# Sequence changes in a nanobody designed against Selenomonas GpW

The target was the GpW protein from Selenomonas: MARTVTTVQARLELYYEAERRILAGAQSYTIGNRQLTRANLAEIRKTISQLEDELEALMGKSRGISKRVVFMG

The starting nanobody, numbered sequentially along its chain, was: QVQLQESGGGLVQPGGSLRLSCAASGRIPSFNLMSWFRQAPGKEREFVATAASNGEPPFYADSVQGRFTVSRDNAKNTVYLQMNSLKPEDTAVYYCAIFQFSRRRGSQRYWGQGTQVTVSS

Modelled complex:
Amino acid sequence: MARTVTTVQARLELYYEAERRILAGAQSYTIGNRQLTRANLAEIRKTISQLEDELEALMGKSRGISKRVVFMG
Amino acid sequence: QVQLQESGGGLVQPGGSLRLSCAASGRIPSFNLMSWFRQAPGKEREFVATAASNGEPPFYADSVQGRFTVSRDNAKNTVYLQMNSLKPEDTAVYYCAIFQFSRRRGSQRYWGQGTQVTVSS
Repeated sequence: MARTVTTVQARLELYYEAERRILAGAQSYTIGNRQLTRANLAEIRKTISQLEDELEALMGKSRGISKRVVFMG
Repeated sequence: QVQLQESGGGLVQPGGSLRLSCAASGRIPSFNLMSWFRQAPGKEREFVATAASNGEPPFYADSVQGRFTVSRDNAKNTVYLQMNSLKPEDTAVYYCAIFQFSRRRGSQRYWGQGTQVTVSS
């Protein structure tokens, strides 16, 4: 139901590829039913940052460590 | 710091099966993601499947869902890709990757050298 480490990582890989191809000159890159172009580059970069943050959080949670206790300091 | 070695590729007829393996060695954190990618001649590399070391269900690209199964042996830091019902479109070099997230985007992803899978009559 909620996003998992594997689903977040897979999505992140798609966005990395989109950024790479658009910066290398591709007109567009499609993820799911969305066609992303150079005009979307700021959105792509923002999404990458959000997914990286989410993946980091999920990996901490997956270690079984009480993340709230460790990071409340 | 991490080395990946794929094996198990080969030539197979349509409808056949192959099992790929990828062993990781070096400095490997207990929490990691091991993934399969593939690249056909003249095409861009594409994601195939990923499995995390924490036991959650793997994730598959739509094009292989239901035909491929990824599994891993955490004690050996090895990921496997069981490929069934192979089609000519599955012909590619298959790469193993291990992902260790860094906020410096992409700085801790390591790749194997690849293993060729050819599906042809």

All structures and outcomes described here came from computational prediction, and none was measured in an assay.

1. The first trial combined T50->L in the binder's CDR2 with F99->R and F101->Y in CDR3. The starting design could not be placed reliably on the target, so the old residues had no assignable contacts. The changes were predicted to be advantageous, and the variant became the parent, the design on which further changes were made. L50 lay against target T6, Q9 and A10, R99 hydrogen-bonded to target Q9, and Y101 rested on target M59. Nonpolar contact beside a directional hydrogen bond may have helped define a binding orientation.

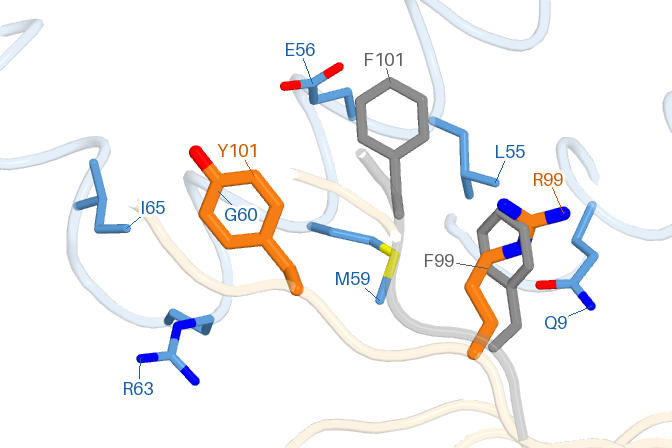
F101->Y and F99->R near target Q9 and M59, with the old binder laid onto the new pose, old side chains in gray, new ones in orange and target residues in blue. In every panel, a dashed line is a polar contact in that particular model; only those that persist from model to model count as bonds in the text.

2. S107->A and R109->F were made in CDR3. S107 had no persistent partner, while R109 formed a salt bridge with target E13. This pair was predicted to be damaging, and the parent was retained. No reliable complex emerged, plausibly because phenylalanine could not supply the positive charge that had complemented the glutamate.

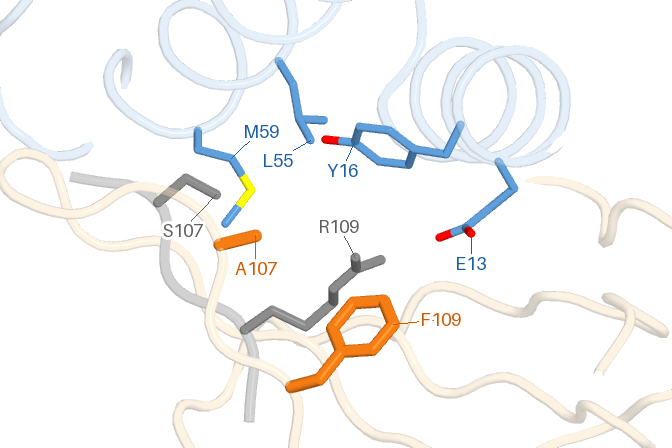
R109->F and S107->A, shown with target E13, Y16, L55 and M59.

3. F31->Q replaced a CDR1 ring that lay against target V5 and M59, and Q100->A shortened a CDR3 residue with no steady contact. The prediction was strongly damaging, and neither change was kept. The variant had no dependable placement. Losing the ring's hydrophobic contact may have mattered in this parent, although an effect of Q100->A on loop shape could not be excluded.

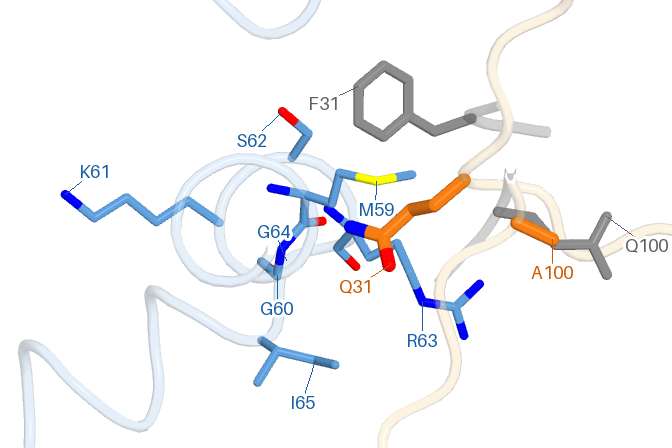
F31->Q and Q100->A beside target M59 through I65, with the variant laid onto the parent's pose.

4. L50->N was paired with S107->L. L50 had covered target T6, Q9 and A10, whereas S107 lacked a lasting contact. Predicted to be strongly advantageous, both changes passed into the new parent. N50 hydrogen-bonded to target Q9 and the backbone of T6, and L107 settled against target L55, E56 and M59. Binder F47, P57 and F59 also gained contacts, and binder R45 no longer lay near the like-charged target R20. Burying leucine against the target's leucine and methionine was a likely contributor, though the trial did not isolate it.

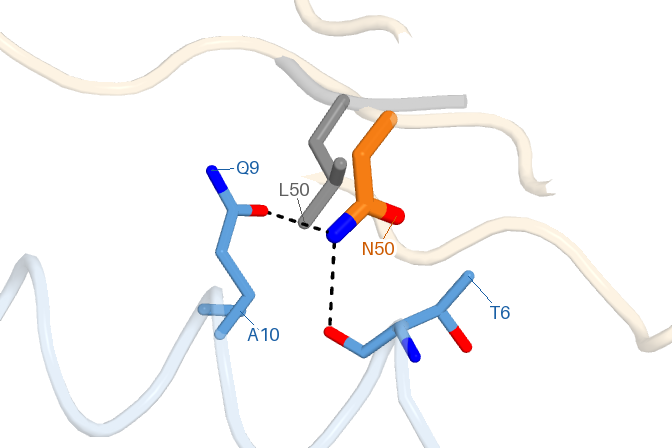
L50->N, shown with target T6, Q9 and A10.

5. F31->N and Q100->W accompanied the reversion N50->L. In the parent, F31 touched target V5, M59, S62 and R63, N50 hydrogen-bonded to target T6 and Q9, and Q100 grazed target M59. The combination was predicted to be advantageous and became the parent. N31 hydrogen-bonded to the backbone of target M59, L50 regained its earlier contacts, and W100 remained marginal. R99 now bonded to target Q9 and Y16, and Y101 reached target K61, while binder S35, F47 and P57 each lost a contact. The benefit may have come from this wider rearrangement, and neither F31 nor N50 appeared indispensable.

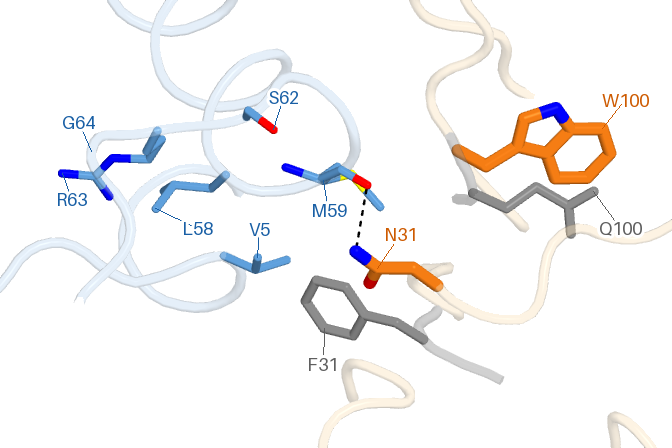
F31->N and Q100->W near target V5, M59, S62 and R63.

6. This trial introduced L50->T, R99->K and R109->N. L50 had contacted target T6, Q9 and A10, R99 had bonded to target Q9 and Y16, and R109 had paired with target E13. Together the changes were predicted to be strongly damaging and were dropped. T50 touched only target T6, and N109 had no steady partner. K99 kept the bond to target Q9 and took over the E13 salt bridge, but lost Y16. One lysine apparently could not do the work of both arginines, at least with a smaller residue at position 50.

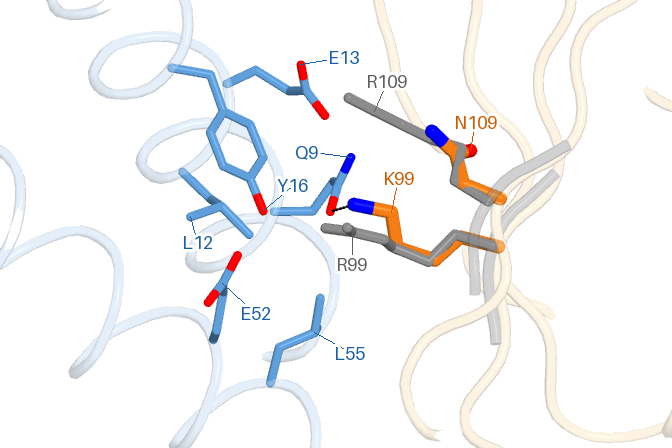
R99->K and R109->N, shown with target Q9, E13 and Y16.

7. L33->K, Y101->F and L107->I were tested together. On the target, L33 had touched V5 and Q9; Y101 had touched E56, G60 and K61; and L107 had touched E52, L55 and E56. A strongly damaging effect was predicted, leaving the parent in place. The complex could not be modelled with confidence. A charge beside target V5 was one plausible cause, but isoleucine's branching near the backbone or the missing tyrosine hydroxyl could also have contributed.

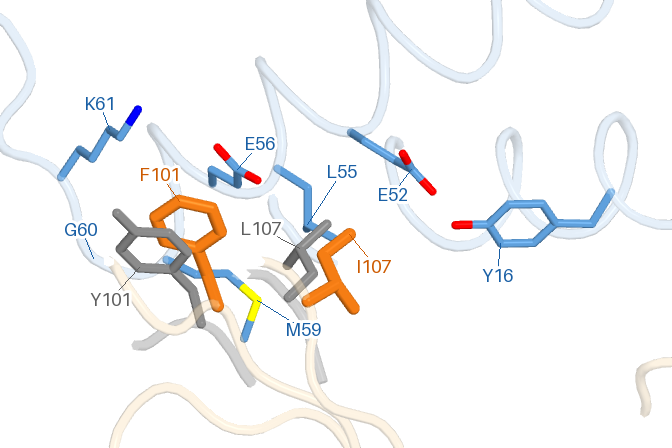
L107->I and Y101->F near target E52, L55, E56 and K61, with the variant laid onto the parent's pose.

8. The binder next received N31->E, E56->S and R109->Y. N31 had bonded to the backbone of target M59, and R109 had paired with target E13. Binder E56, in CDR2, had lain against target T4, V5 and T6, hydrogen-bonding to the backbone of V5 and T6 and to the T6 side chain. The variant was predicted to be strongly damaging and was not kept. It had no trustworthy pose. Exposed backbone amides at the start of a helix suit a carboxylate, so serine may have removed a helix cap while tyrosine removed the salt bridge.

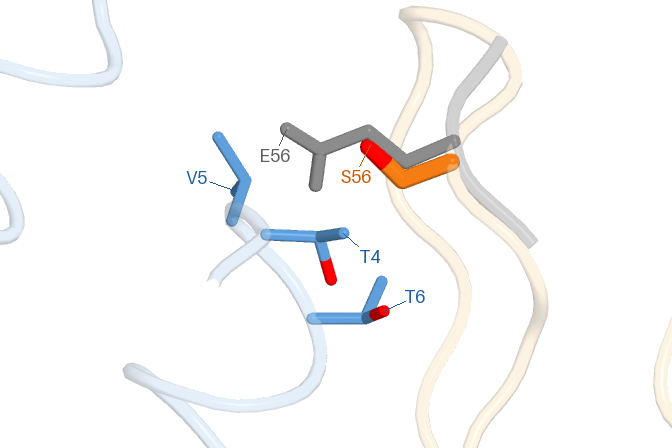
Binder E56->S beside target T4, V5 and T6.

9. L33->Q, E56->D and Y101->G altered each CDR. L33 had met target V5 and Q9, binder E56 had capped the helix at target V5 and T6, and Y101 had covered target E56, G60 and K61. These changes were predicted to be strongly damaging, so the parent stood. No binding orientation was established. Aspartate preserved the charge but may have lacked the reach, while the other changes reduced the nonpolar surface available for packing.

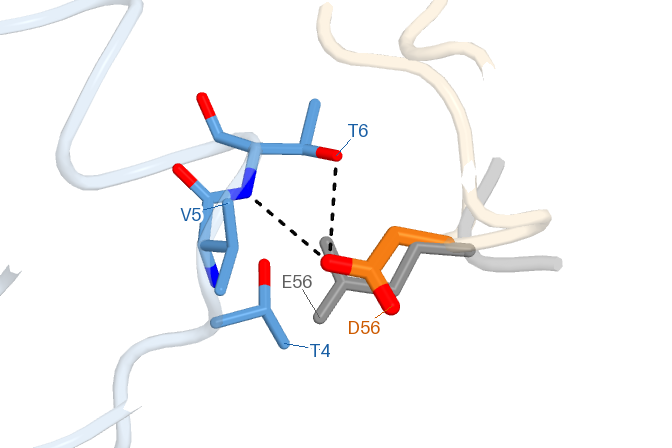
Binder E56->D, shown with target T4, V5 and T6.

10. L50->V, N54->L and R99->N followed. L50 had rested on target T6, Q9 and A10, N54 in CDR2 had brushed target V5, and R99 had linked target Q9 and Y16. The set was discarded after a strongly damaging prediction. V50 lost target A10, N99 bonded only to target Q9, and L54 found no regular partner. The unchanged binder E56 also lost its hydrogen bonds, suggesting that shorter side chains at 50 and 99 had altered how the binder sat.

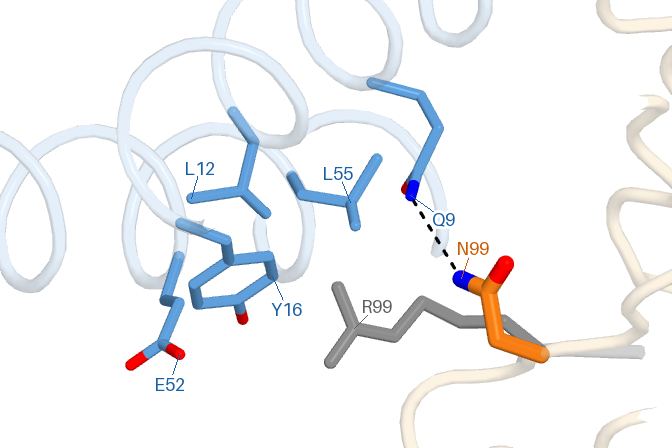
R99->N among target Q9, L12, Y16, E52 and L55.

11. N31->F, F59->V and Y101->K were combined. N31 had bonded to the backbone of target M59, F59 in CDR2 had touched target A10, and Y101 had lain over target E56, G60 and K61. The predicted effect was damaging, and the parent remained. F31 contacted target V5, M59 and S62, V59 met target T6 and A10, and K101 formed a salt bridge with target E56. These gains apparently did not repay the lost hydrogen bond and the rings at 59 and 101, perhaps because exposed salt bridges compete with water.

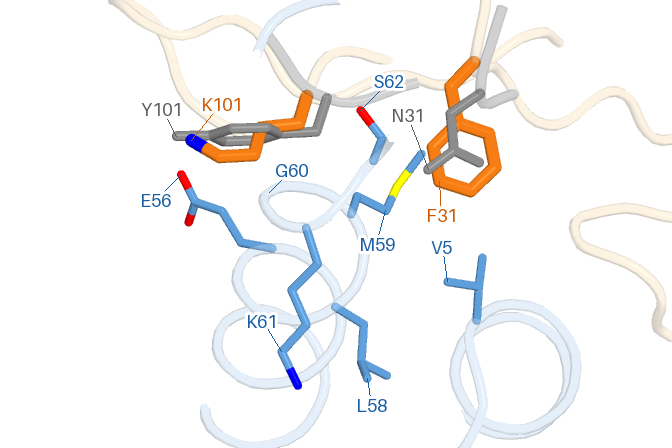
Y101->K and N31->F near target V5, E56, M59, G60 and S62.

12. Binder E56->D was tried with Y101->F and L107->S. The old residues had contacted, respectively, target T4 to T6; target E56, G60 and K61; and target E52, L55 and E56. This variant was predicted to be strongly damaging and was set aside. Its position on the target was uncertain. Serine probably gave up the hydrophobic packing gained in trial 4, and aspartate may again have fitted the helix start poorly.

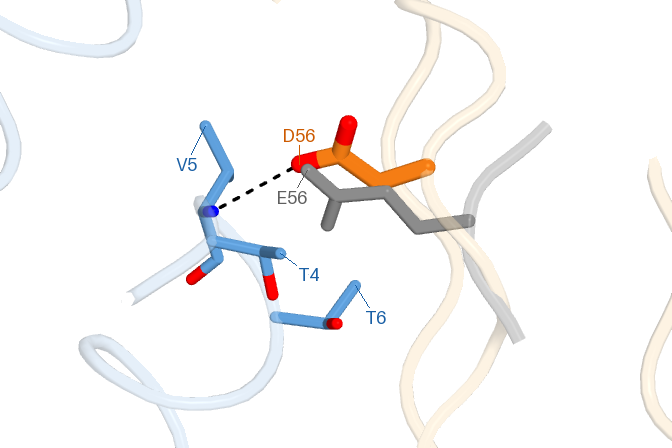
Binder E56->D near target T4, V5 and T6.

13. N31->W and L33->Y enlarged CDR1 side chains, alongside Y101->L in CDR3. N31 had bonded to target M59, L33 had touched target V5 and Q9, and Y101 had met target E56, G60 and K61. With a strongly damaging prediction, none was carried forward. No credible arrangement was found, so crowding by the larger CDR1 rings remained only a possible explanation.

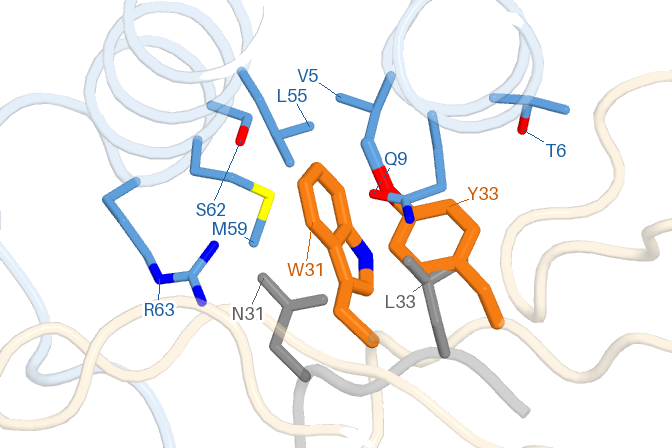
L33->Y and N31->W, shown with target V5, T6, Q9 and M59.

14. Binder E56->Q removed a charge from the residue bonded to target V5 and T6, and Y101->F removed a hydroxyl from the ring on target E56, G60 and K61. The pair was predicted to be damaging and was not adopted. Q56 kept the backbone hydrogen bonds but lost the bond to the target T6 side chain and the packing against V5 and T6. F101 no longer reached target K61. The charge, the hydroxyl or both therefore seemed to contribute.

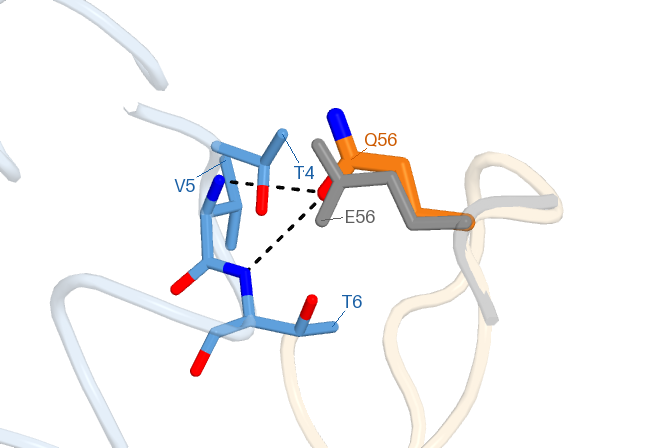
Binder E56->Q beside target T4, V5 and T6.

15. L33->R, P57->L and Y101->R came next. L33 had contacted target V5 and Q9, P57 in CDR2 had skimmed target T6, and Y101 had covered target E56, G60 and K61. The changes were predicted to be strongly damaging, and the parent was kept. The binder adopted a different pose, with R33 paired to target D53, R101 against target Y16 and E19, and L57 without a steady contact. The arginines may have favored other acidic partners at the expense of the original interface.

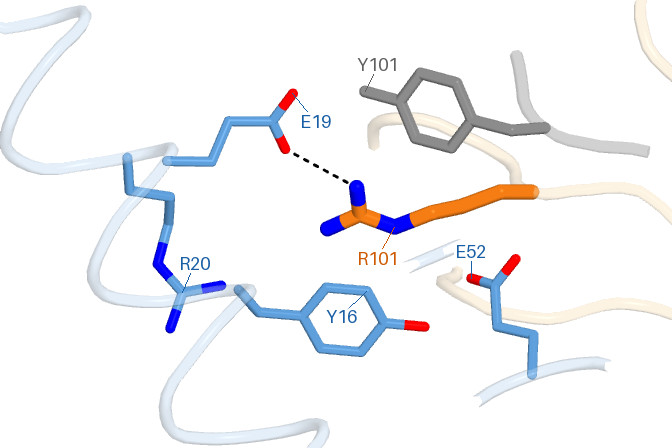
Y101->R near target Y16, E19, R20 and E52, with the old binder laid onto the new pose.

16. R99->L and R109->H replaced the arginines that had hydrogen-bonded to target Q9 and Y16 and paired with target E13, respectively. The outcome was predicted to be strongly damaging, and both arginines stayed. The variant could not be positioned reliably. The likely cause was lost polar pairing, since leucine's side chain cannot hydrogen-bond and histidine is shorter than arginine and mostly uncharged.

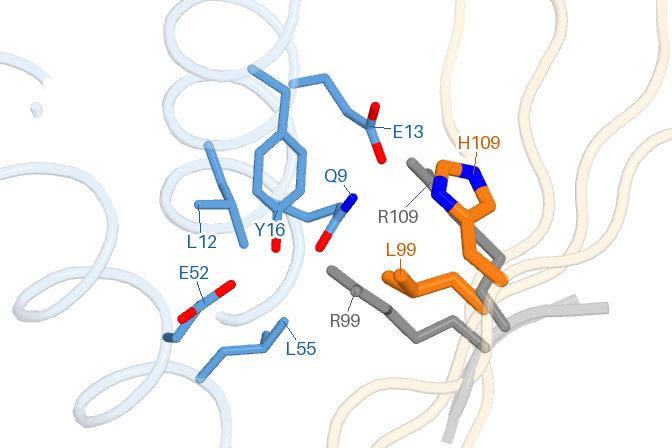
R99->L and R109->H among target Q9, L12, E13 and Y16.

17. N32->R in CDR1 was joined by L50->R and R99->G. N32 had lightly contacted target M59, L50 had lain on target T6, Q9 and A10, and R99 had bonded to target Q9 and Y16. Predicted to be strongly damaging, the variant did not replace the parent. It yielded no dependable complex. A long, charged residue probably fitted poorly in the space L50 had occupied, and glycine left no side chain at 99 for hydrogen bonding.

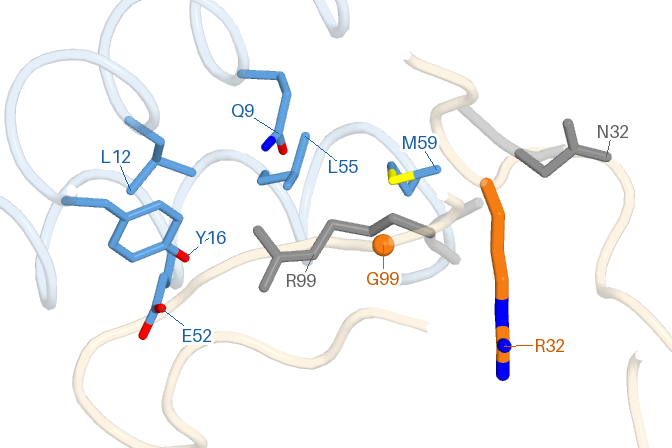
R99->G and N32->R near target Q9, Y16 and M59, with the variant laid onto the parent's pose.

18. E56->T, F59->T and Y101->R were made together. Binder E56 had engaged target T4 to T6, F59 had touched target A10, and Y101 had rested on target E56, G60 and K61. The prediction was strongly damaging, and the parent was unchanged. T56 touched target T4 and T6 without hydrogen bonds, T59 met target T6 and T7, and R101 paired with target E56. Binder E44 gained a salt bridge to target R21, but binder R45 approached the like-charged target R20. The new ion pairs apparently could not offset the lost helix cap and aromatic packing.

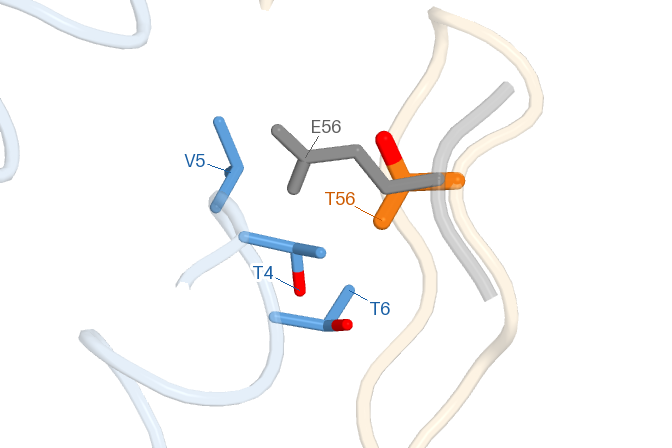
Binder E56->T, shown with target T4, V5 and T6.

The best design overall was the one from trial 5, which differed from the start by F31->N, T50->L, F99->R, Q100->W, F101->Y and S107->L. Together these changes were predicted to be strongly advantageous, although confidence in the modelled interface was only moderate.

Its sequence was: QVQLQESGGGLVQPGGSLRLSCAASGRIPSNNLMSWFRQAPGKEREFVALAASNGEPPFYADSVQGRFTVSRDNAKNTVYLQMNSLKPEDTAVYYCAIRWYSRRRGLQRYWGQGTQVTVSS

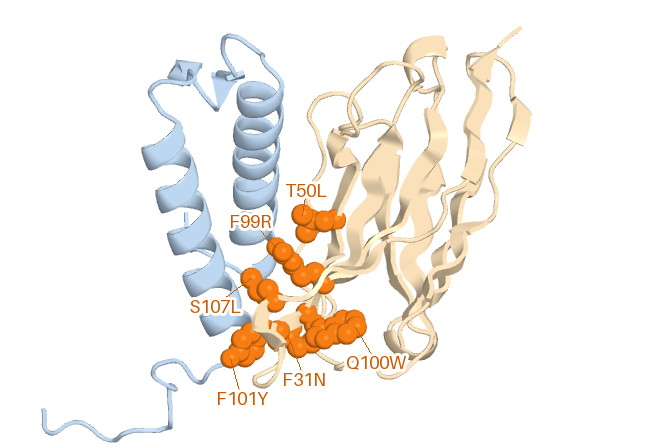
The whole final complex, with the target in pale blue, the binder in pale orange and the side chains that differ from the start as orange spheres.

Because every trial combined changes, the preferences at individual positions remained inferences. Along the target helix beginning at V5, the predictions favored glutamate at binder position 56 to cap the helix, and leucines at 33 and 50 to cover target V5, T6, Q9 and A10, supported by binder A52 and F59. Asparagine was also accommodated at 50. Farther along, they favored arginine at 99 to span target Q9 and Y16, and arginine at 109 to pair with target E13, against which the binder's framework residues F37 and F47 packed.

On the target segment from E52 to K61, the predictions favored leucine at binder position 107, tyrosine at 101, and asparagine at 31 for a backbone hydrogen bond. The marginal contact of binder W100 established no clear role. The predictions disfavored combinations that shortened or neutralized binder E56, replaced R99 or R109, placed charged, polar or bulky residues at 33, or exchanged the aromatic packing at 101 for a new salt bridge.